We start with a small helical binder already docked on its target, a PepSY domain-containing protein from Marinobacter. Every structure and every binding outcome below is a computer model's prediction, and nothing here has been measured.

Target: MKTLTALGLIAGITAAPLAMADARLDDAKRAVALGTDYGMVEFRSIEFDDDHQDDVEIEGWLDDQWYVELEFDDNGNIERENRSRYDRERFGLSADAVLDYLDAAGREGMVWFDEFEISSRGNITVEGDDDRDQELEIDFRSDSLEPVRVERDD
Starting binder: MTPEERAALAAEFNAMRDRIPPEEFLPVLMNVHEFGFTRPQRKLFKLLLKPRYRKAQAEEEARRRGGLQ

In silico complex, binder last:
Amino acid sequence: MKTLTALGLIAGITAAPLAMADARLDDAKRAVALGTDYGMVEFRSIEFDDDHQDDVEIEGWLDDQWYVELEFDDNGNIERENRSRYDRERFGLSADAVLDYLDAAGREGMVWFDEFEISSRGNITVEGDDDRDQELEIDFRSDSLEPVRVERDD
Amino acid sequence: MTPEERAALAAEFNAMRDRIPPEEFLPVLMNVHEFGFTRPQRKLFKLLLKPRYRKAQAEEEARRRGGLQ
């Protein structure tokens, strides 16, 4: 019952394509929460998918001086942590802003989330797959939730 | 990518990496999407550069801690 009740947040799953998108979006949002719980105040990059057994990699800032790279295992424990001094102006996004871009990517049809990244120029890329397993790359500018480009590789 | 294509690309990327000053590893990694790589090429580039960046940062931190021993 509790498992099904917890999956009740996936009530949209009964509308299969949208339900799967929401469930995978929930996993992406949990990755953001892992970074926030660690103390990350601005996010630069999140890799949601595992190329070689790594589940989630998150990069961003703890404060004006410290940039951090984190890798979490399947249980949400930190497997690797690298902190480095960053002497330039940070350019990451708050957790809430990242969540807004993930939602925007979901509205464009992304159901499986692979990567979020922002560059020092404010170019944002969200990569993943749609409900037909076609690869999507969605680009934004950091001042807008409206995509500037949506690219499908199929 | 075929294994042969991957090996050739890795050699090219290693040559590029060897020309990057260590203080520039992080800025390069932060902006890899600006380079026009395909997704597989970008993943390979990061795979090859990140270990050098991590080593450089560990050495920098050791110096800032006053050489903690």
């Amino acid at each position: 019952m509790k498992t099904l009740t917890a999956l009740g947040l996936i009530a949209g799953i009964t509308a299969a394509p949208l339900a799967m998108a929401d469930a995978r979006l929930d996993d992406a949002k949990r990755a953001v929460a892992l970074g926030t719980d660690y103390g990350m105040v601005e996010f630069r990059s999140i890799e949601f998918d595992d190329d070689h057994q790594d589940d989630v990699e998150i990069e961003g800032w703890l404060d004006d001086q410290w940039y951090v790279e984190l890798e979490f295992d399947d249980n949400g424990n930190i497997e690797r942590e690298n902190r480095s001094r960053y002497d330039r102006e940070r350019f990451g996004l708050s957790a809430d802003a990242v969540l807004d871009y993930l939602d925007a990517a979901g509205r464009e049809g992304m159901v499986w989330f692979d990567e979020f990244e922002i560059s020092s120029r404010g170019n944002i890329t969200v990569e993943g797959d749609d409900d037909r397993d076609q690869e999507l790359e969605i680009d934004f500018r950091s001042d807008s939730l409206e995509p500037v480009r949506v690219e499908r590789d199929d | 990518m075929t294994p042969e294509e991957r090996a050739a690309l890795a050699a090219e990327f290693n040559a590029m990496r060897d020309r990057i000053p260590p203080e520039e590893f992080l800025p390069v990694l932060m902006n890899v999407h600006e380079f026009g790589f395909t997704r597989p090429q970008r993943k390979l580039f990061k795979l090859l550069l990140k270990p050098r960046y991590r080593k450089a940062q560990a050495e920098e931190e050791a110096r800032r801690r006053g050489g903690l021993q």

How does the starting binder sit? Its second and third helices lie across the target's strands. On helix 2, binder M30 packs among target R44, W61, Y67, Y86 and F91, while N31 and E34 hydrogen-bond to target S120, S119 and N123. On helix 3, a row of basic residues (R39, R42, K46, K50, R54) faces target acids such as E47, E59, E69, D114 and E127. Each mutant below is built from the running best, which at first is this design.

Would you be able to tell me whether L29N with E34S, both on helix 2, damages the interface between this binder and the target? Yes, binding likely suffers, and by a large margin; the running best stays. L29 only grazes target R44 and E117, but E34 hydrogen-bonds to S119 and N123. The model finds no trustworthy placement for the mutant, so its new contacts can't be read. Perhaps the shorter, uncharged serine holds this polar patch less well.

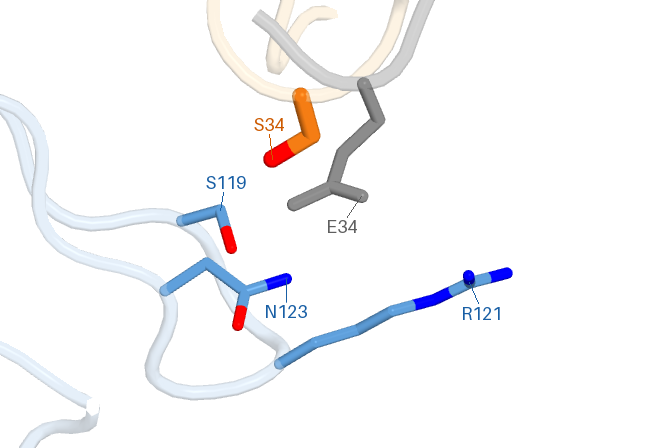
E34S, with the old side chain gray, the new one orange and target residues S119, R121 and N123 blue, laid onto the earlier design's pose. Dashes in these pictures mark polar contacts in a single prediction; a bond that most other predictions lack is treated as absent in the text.

Tell me plainly: do F35L on helix 2 and Y53Q on helix 3 help or harm the binder's binding? They help, by prediction, and both mutations carry forward. Position 35 has no steady target contact before or after. Y53 hydrogen-bonds to target S84, and Q53 still does. Elsewhere, R42 gains a salt bridge with E115 and E61 gains one with R85, while K46 loses its bridge to E117. The added charge pairs may contribute, but the two mutations aren't separated.

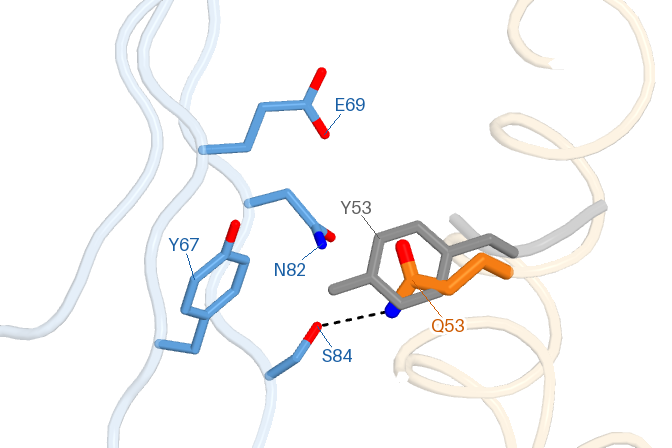
Y53Q, with target residues Y67, E69, N82 and S84.

Categorise M30R on helix 2 plus E61N on helix 3: affinity-enhancing, affinity-reducing or affinity-neutral? Affinity-reducing, the model says, and strongly; neither is kept. M30 packs on R44, W61, Y67, Y86 and F91, and E61 bridges to R85. The mutant has no reliable pose to compare. A likely problem is that arginine brings charge into a largely aromatic pocket, beside the target's own R44.

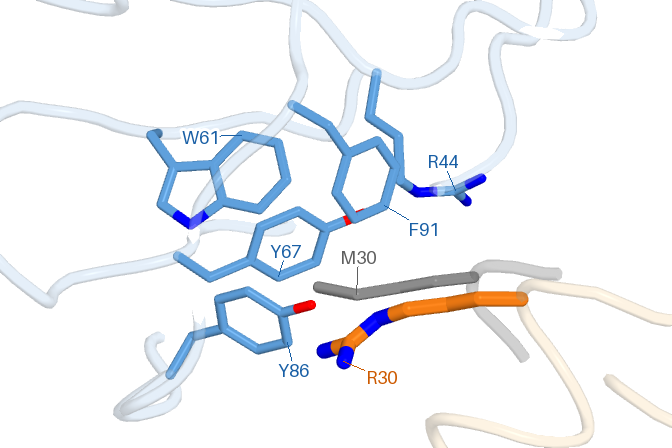
M30R, laid onto the earlier design's pose, with target residues R44, W61, Y67, Y86 and F91.

Following E34R on helix 2 with Q57N and E61N on helix 3, how does the binder compare with the running best in its binding to the target? It is predicted to bind much worse, so the running best is unchanged. Before, E34 hydrogen-bonds to S119 and N123 and bridges to R121, Q57 packs on S84, and E61 bridges to R85. Afterwards no dependable pose emerges. Arginine at 34 probably repels R121, where glutamate attracts it.

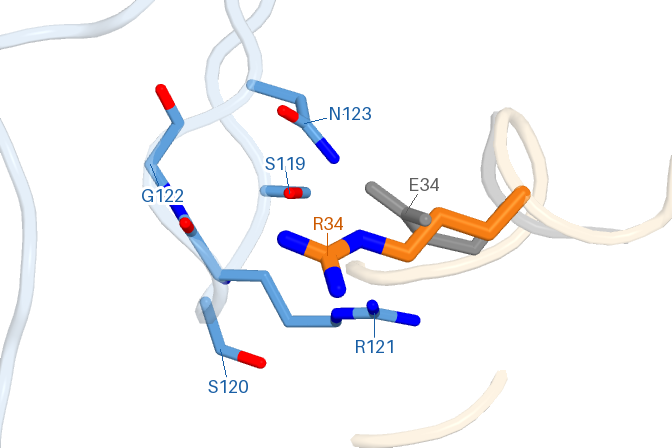
E34R, laid onto the earlier design's pose, with target residues S119, S120, R121, G122 and N123.

What's the likely effect of N31T, H33R and E34N, three neighbours on helix 2? Likely a large loss in binding, and none is carried forward. R33 actually gains salt bridges with E115, E117, E127 and E137. But T31 loses N31's hydrogen bonds to S120, N34 loses E34's contacts with S119, R121 and N123, and M30's backbone hydrogen bond to R44 goes too. It seems the new charge pairs don't make up for the polar contacts lost.

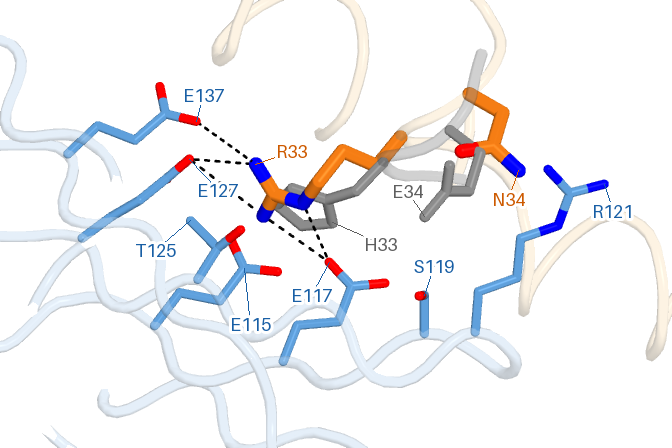
H33R and E34N, with target residues E115, E117, S119, R121, T125, E127 and E137.

If you tried E24D and E34Y, both on helix 2, what outcome for binding would you anticipate? A steep decline, by prediction, so the running best stands. D24 no longer reaches R88, which E24 holds by a salt bridge; aspartate is one carbon shorter. Y34 keeps the hydrogen bonds to S119 and N123 and packs on R121, but without a charge it can't keep E34's salt bridge there. Those two lost bridges may matter, though their shares are unknown.

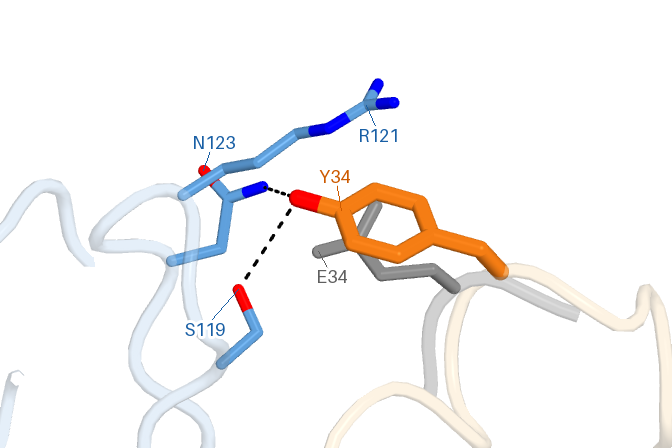
E34Y, with target residues S119, R121 and N123.

Would you be able to tell me whether M30A on helix 2 with R64H on helix 3 damages the interface between this binder and the target? Yes, binding likely suffers badly, and neither mutation is kept. A30 still packs on R44 and F91 but loses W61, Y67 and Y86. H64 leaves R85 and packs on W66. The whole pose shifts, and Q53 loses S84. Alanine is probably too small to fill the space methionine occupies.

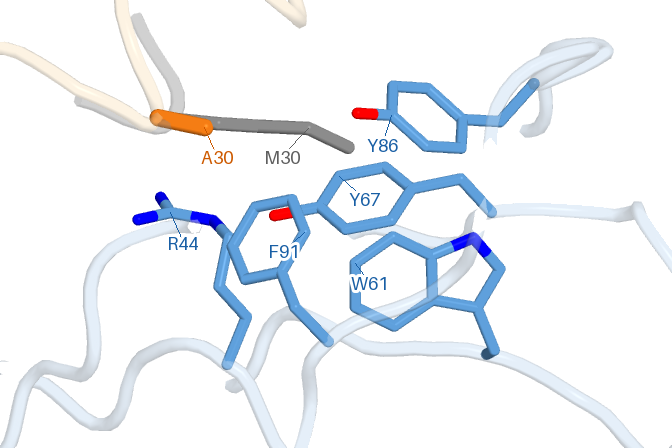
M30A, with target residues R44, W61, Y67, Y86 and F91.

Tell me plainly: do R17M on helix 1, and R39K and G66Q on helix 3, help or harm the binder's binding? They help, the model predicts, and all three join the running best. Positions 17 and 66 have no steady target contact before or after. K39 keeps the salt bridge with D114 but drops R39's bridge to E127. Lysine preserves the positive charge, which fits an acidic neighbour, yet the contacts don't explain why binding improves.

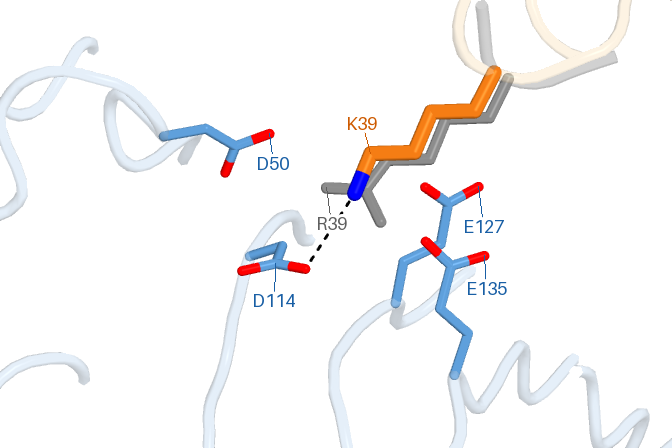
R39K, with target residues D50, D114, E127 and E135.

Categorise L26M on helix 2 plus R42N on helix 3: affinity-enhancing, affinity-reducing or affinity-neutral? Affinity-reducing, by a large predicted margin; the running best holds its place. M26 still packs on Y67 and adds Y86. N42, however, loses R42's salt bridges with E115 and E127, K50 loses E57, and Q53 loses S84. The loss of several contacts along helix 3 may outweigh the small gain at 26.

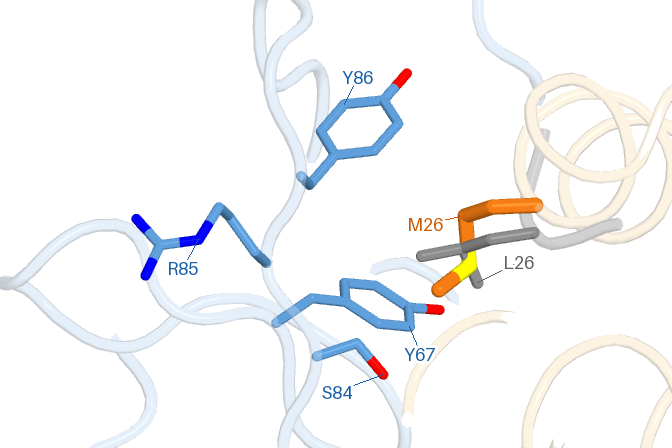
L26M, with target residues Y67, S84, R85 and Y86.

Following E34N on helix 2 and R54S on helix 3, how does the binder compare with the running best in its binding to the target? Much worse, according to the model, and both are dropped. N34 merely brushes S119 and N123, where E34 hydrogen-bonds to both. S54 loses R54's salt bridge with E69 and its packing on R80 and N82. The pose shifts as well. Serine is short and uncharged, so it can't replace that bridge.

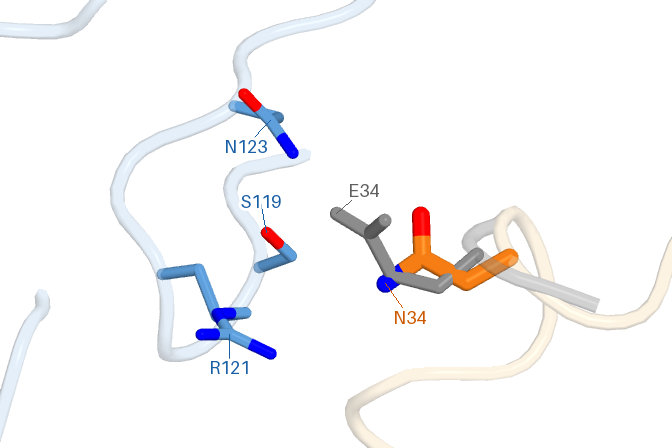
E34N, with target residues S119, R121 and N123.

What's the likely effect of L26M and L29Q on helix 2 with R54V on helix 3? Likely a large loss in binding, so nothing changes in the running best. M26 swaps Y67 for Y86, and Q29 makes only slight contact with R44 and E59. V54 has no steady contact, so the bridge to E69 is gone; K50 also loses E57 and E59. Valine has no charge to offer an acidic patch, which may be part of the cost.

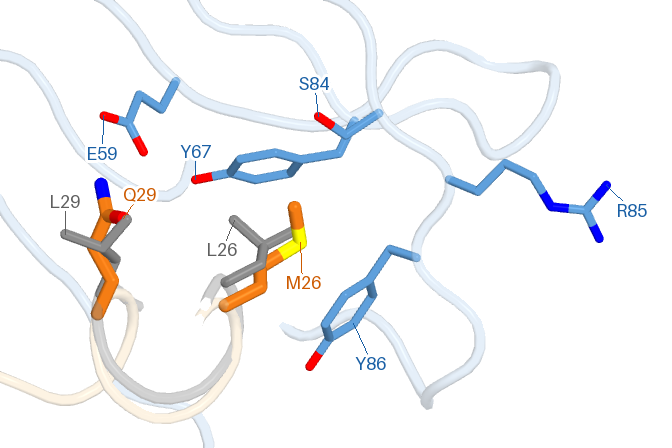
L26M and L29Q, with target residues E59, Y67, S84, R85 and Y86.

If you tried L29N on helix 2 and K50Y on helix 3, what outcome for binding would you anticipate? A sharp decline, as modelled; neither is retained. L29 has little to lose, only a light touch on R44. K50 bridges to E57, E59 and E69. The mutant's pose is too uncertain to read, but tyrosine lacks the positive charge that suits three glutamates.

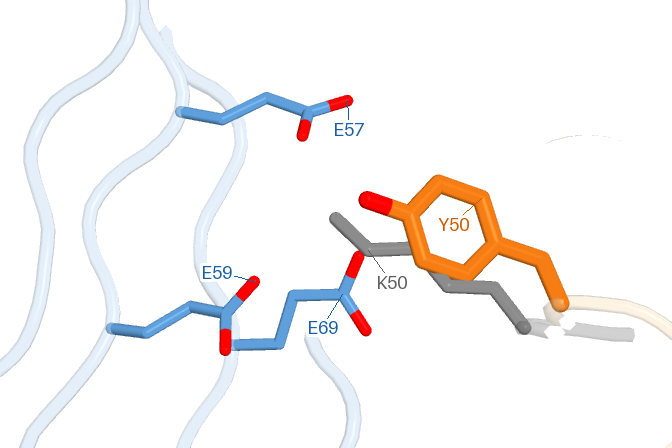
K50Y, laid onto the earlier design's pose, with target residues E57, E59 and E69.

Would you be able to tell me whether K39I, Q57R and R64Q, all on helix 3, damage the interface between this binder and the target? Yes, binding likely suffers heavily, and the running best stays put. I39 trades K39's salt bridge with D114 for packing on E127 and E135, a poor match for a greasy side chain. R57 packs on N82 and S84 but loses Q57's hydrogen bond to the backbone of R85, and Q64 loses its packing on R85.

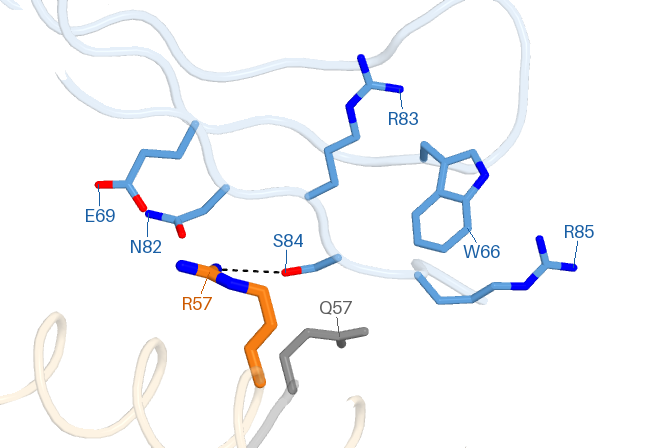
Q57R, with target residues W66, E69, N82, R83, S84 and R85.

Tell me plainly: do E24N on helix 2, and K50E and Q57M on helix 3, help or harm the binder's binding? They harm it, by prediction, and the running best is kept. N24 replaces the salt bridge to R88 with a hydrogen bond. M57 still packs on S84 but loses the backbone of R85. E50 now sits near E59 and E69, and like charges repel, which is a plausible source of trouble.

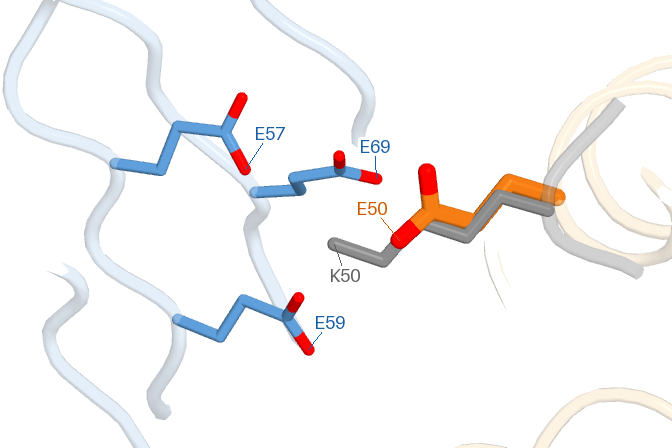
K50E, with target residues E57, E59 and E69.

Categorise L29Y on helix 2 plus R42V on helix 3: affinity-enhancing, affinity-reducing or affinity-neutral? Affinity-neutral, as far as the model can tell, and the running best isn't replaced. Y29 hydrogen-bonds to E59 and packs on it, where L29 barely met R44. V42 gives up the salt bridges with E115 and E127, and K39 loses D114. The new tyrosine contacts may offset those losses, but the pair can't be untangled.

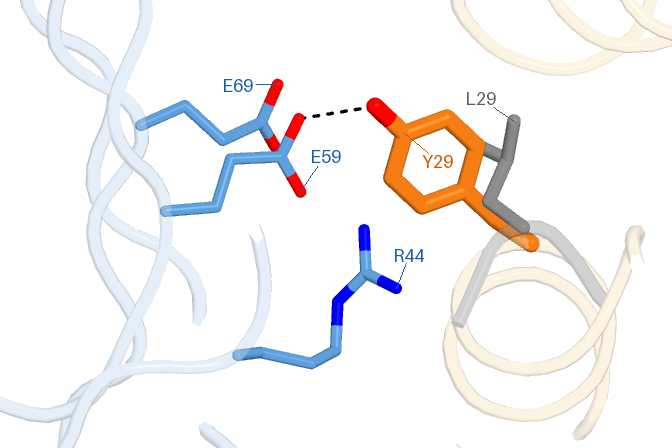
L29Y, with target residues R44, E59 and E69.

Following M30W on helix 2 with K46Q and R54Y on helix 3, how does the binder compare with the running best in its binding to the target? It is predicted to bind far worse, and none of the three is adopted. W30 packs on the same five residues as M30 and hydrogen-bonds to Y67, but the backbone hydrogen bond to R44 disappears. Q46 loses the bridges to E47 and E115; Y54 keeps only a hydrogen bond to E69. Losing two positive charges beside acids is a likely cost.

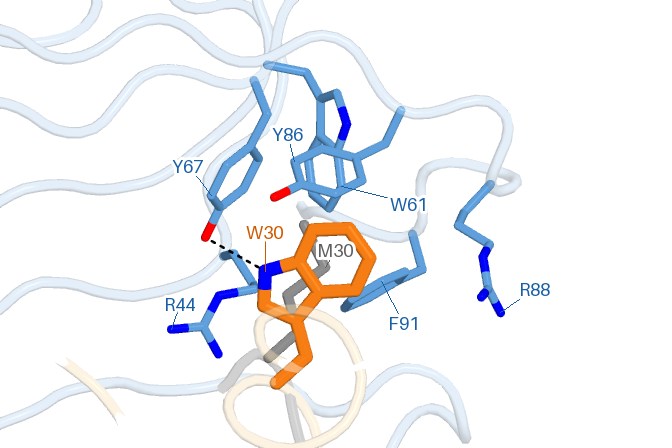
M30W, with target residues R44, W61, Y67, Y86, R88 and F91.

What's the likely effect of K46Y, K50T and E61R, all on helix 3? Likely a large loss in binding, so the running best remains. K46 bridges to E47 and E115, K50 to E57, E59 and E69, and E61 to R85. No believable pose is found for the mutant. The changes remove two positive charges facing acids and set a new one facing an arginine, so charge mismatch is a reasonable suspicion.

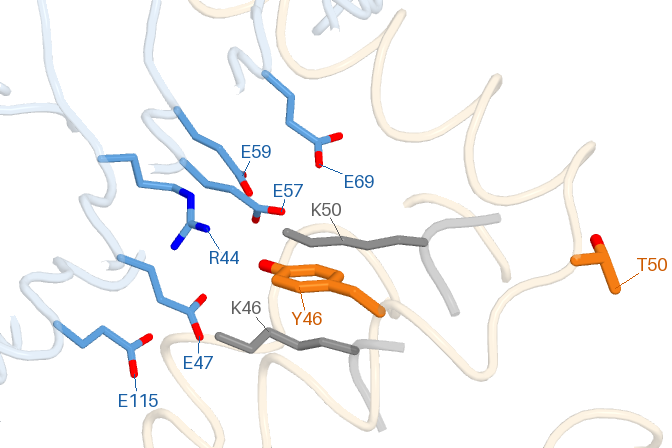
K46Y and K50T, laid onto the earlier design's pose, with target residues R44, E47, E57, E59, E69 and E115.

The overall best is therefore the starting design plus F35L, Y53Q, R17M, R39K and G66Q, and it is predicted to bind far better than the start.

Final binder: MTPEERAALAAEFNAMMDRIPPEEFLPVLMNVHELGFTKPQRKLFKLLLKPRQRKAQAEEEARRRQGLQ

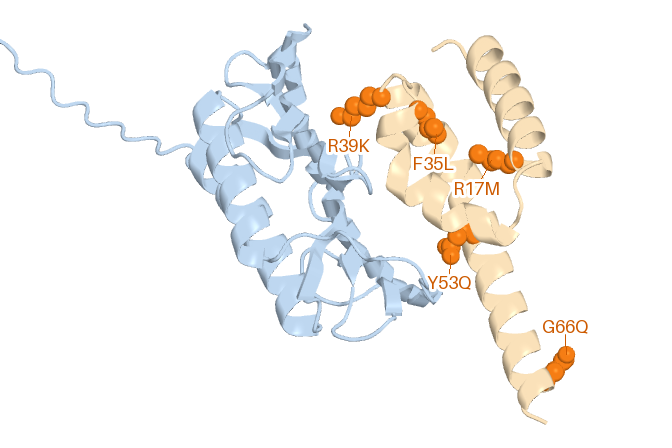
The whole final complex, with the target pale blue, the binder pale orange and the side chains that differ from the start as orange spheres.

So what does this target want from a binder? No mutation was tried alone, so these are leanings in the predictions. On helix 2, they favor methionine at 30, against R44 and the aromatics: arginine, alanine and tryptophan all appear in large losses. They favor glutamate at 34, near S119, R121 and N123, since serine, arginine, asparagine and tyrosine all come with large losses. Glutamate at 24, bridging to R88, also looks worth keeping.

On helix 3, the predictions favor long, positive side chains at 46, 50 and 54, facing E47, E57, E59, E69 and E115; every replacement there sits in a losing mutant. Position 39 accepts lysine in place of arginine near D114. Position 42 is less certain: asparagine accompanies a large loss, yet valine, alongside L29Y, leaves binding about level. Glutamate at 61 pairs well with R85, and glutamine at 53 can hold S84.

What to avoid? Removing positive charge opposite the target's acids, placing a negative one there, or trading away helix 2's polar contacts for new ones elsewhere.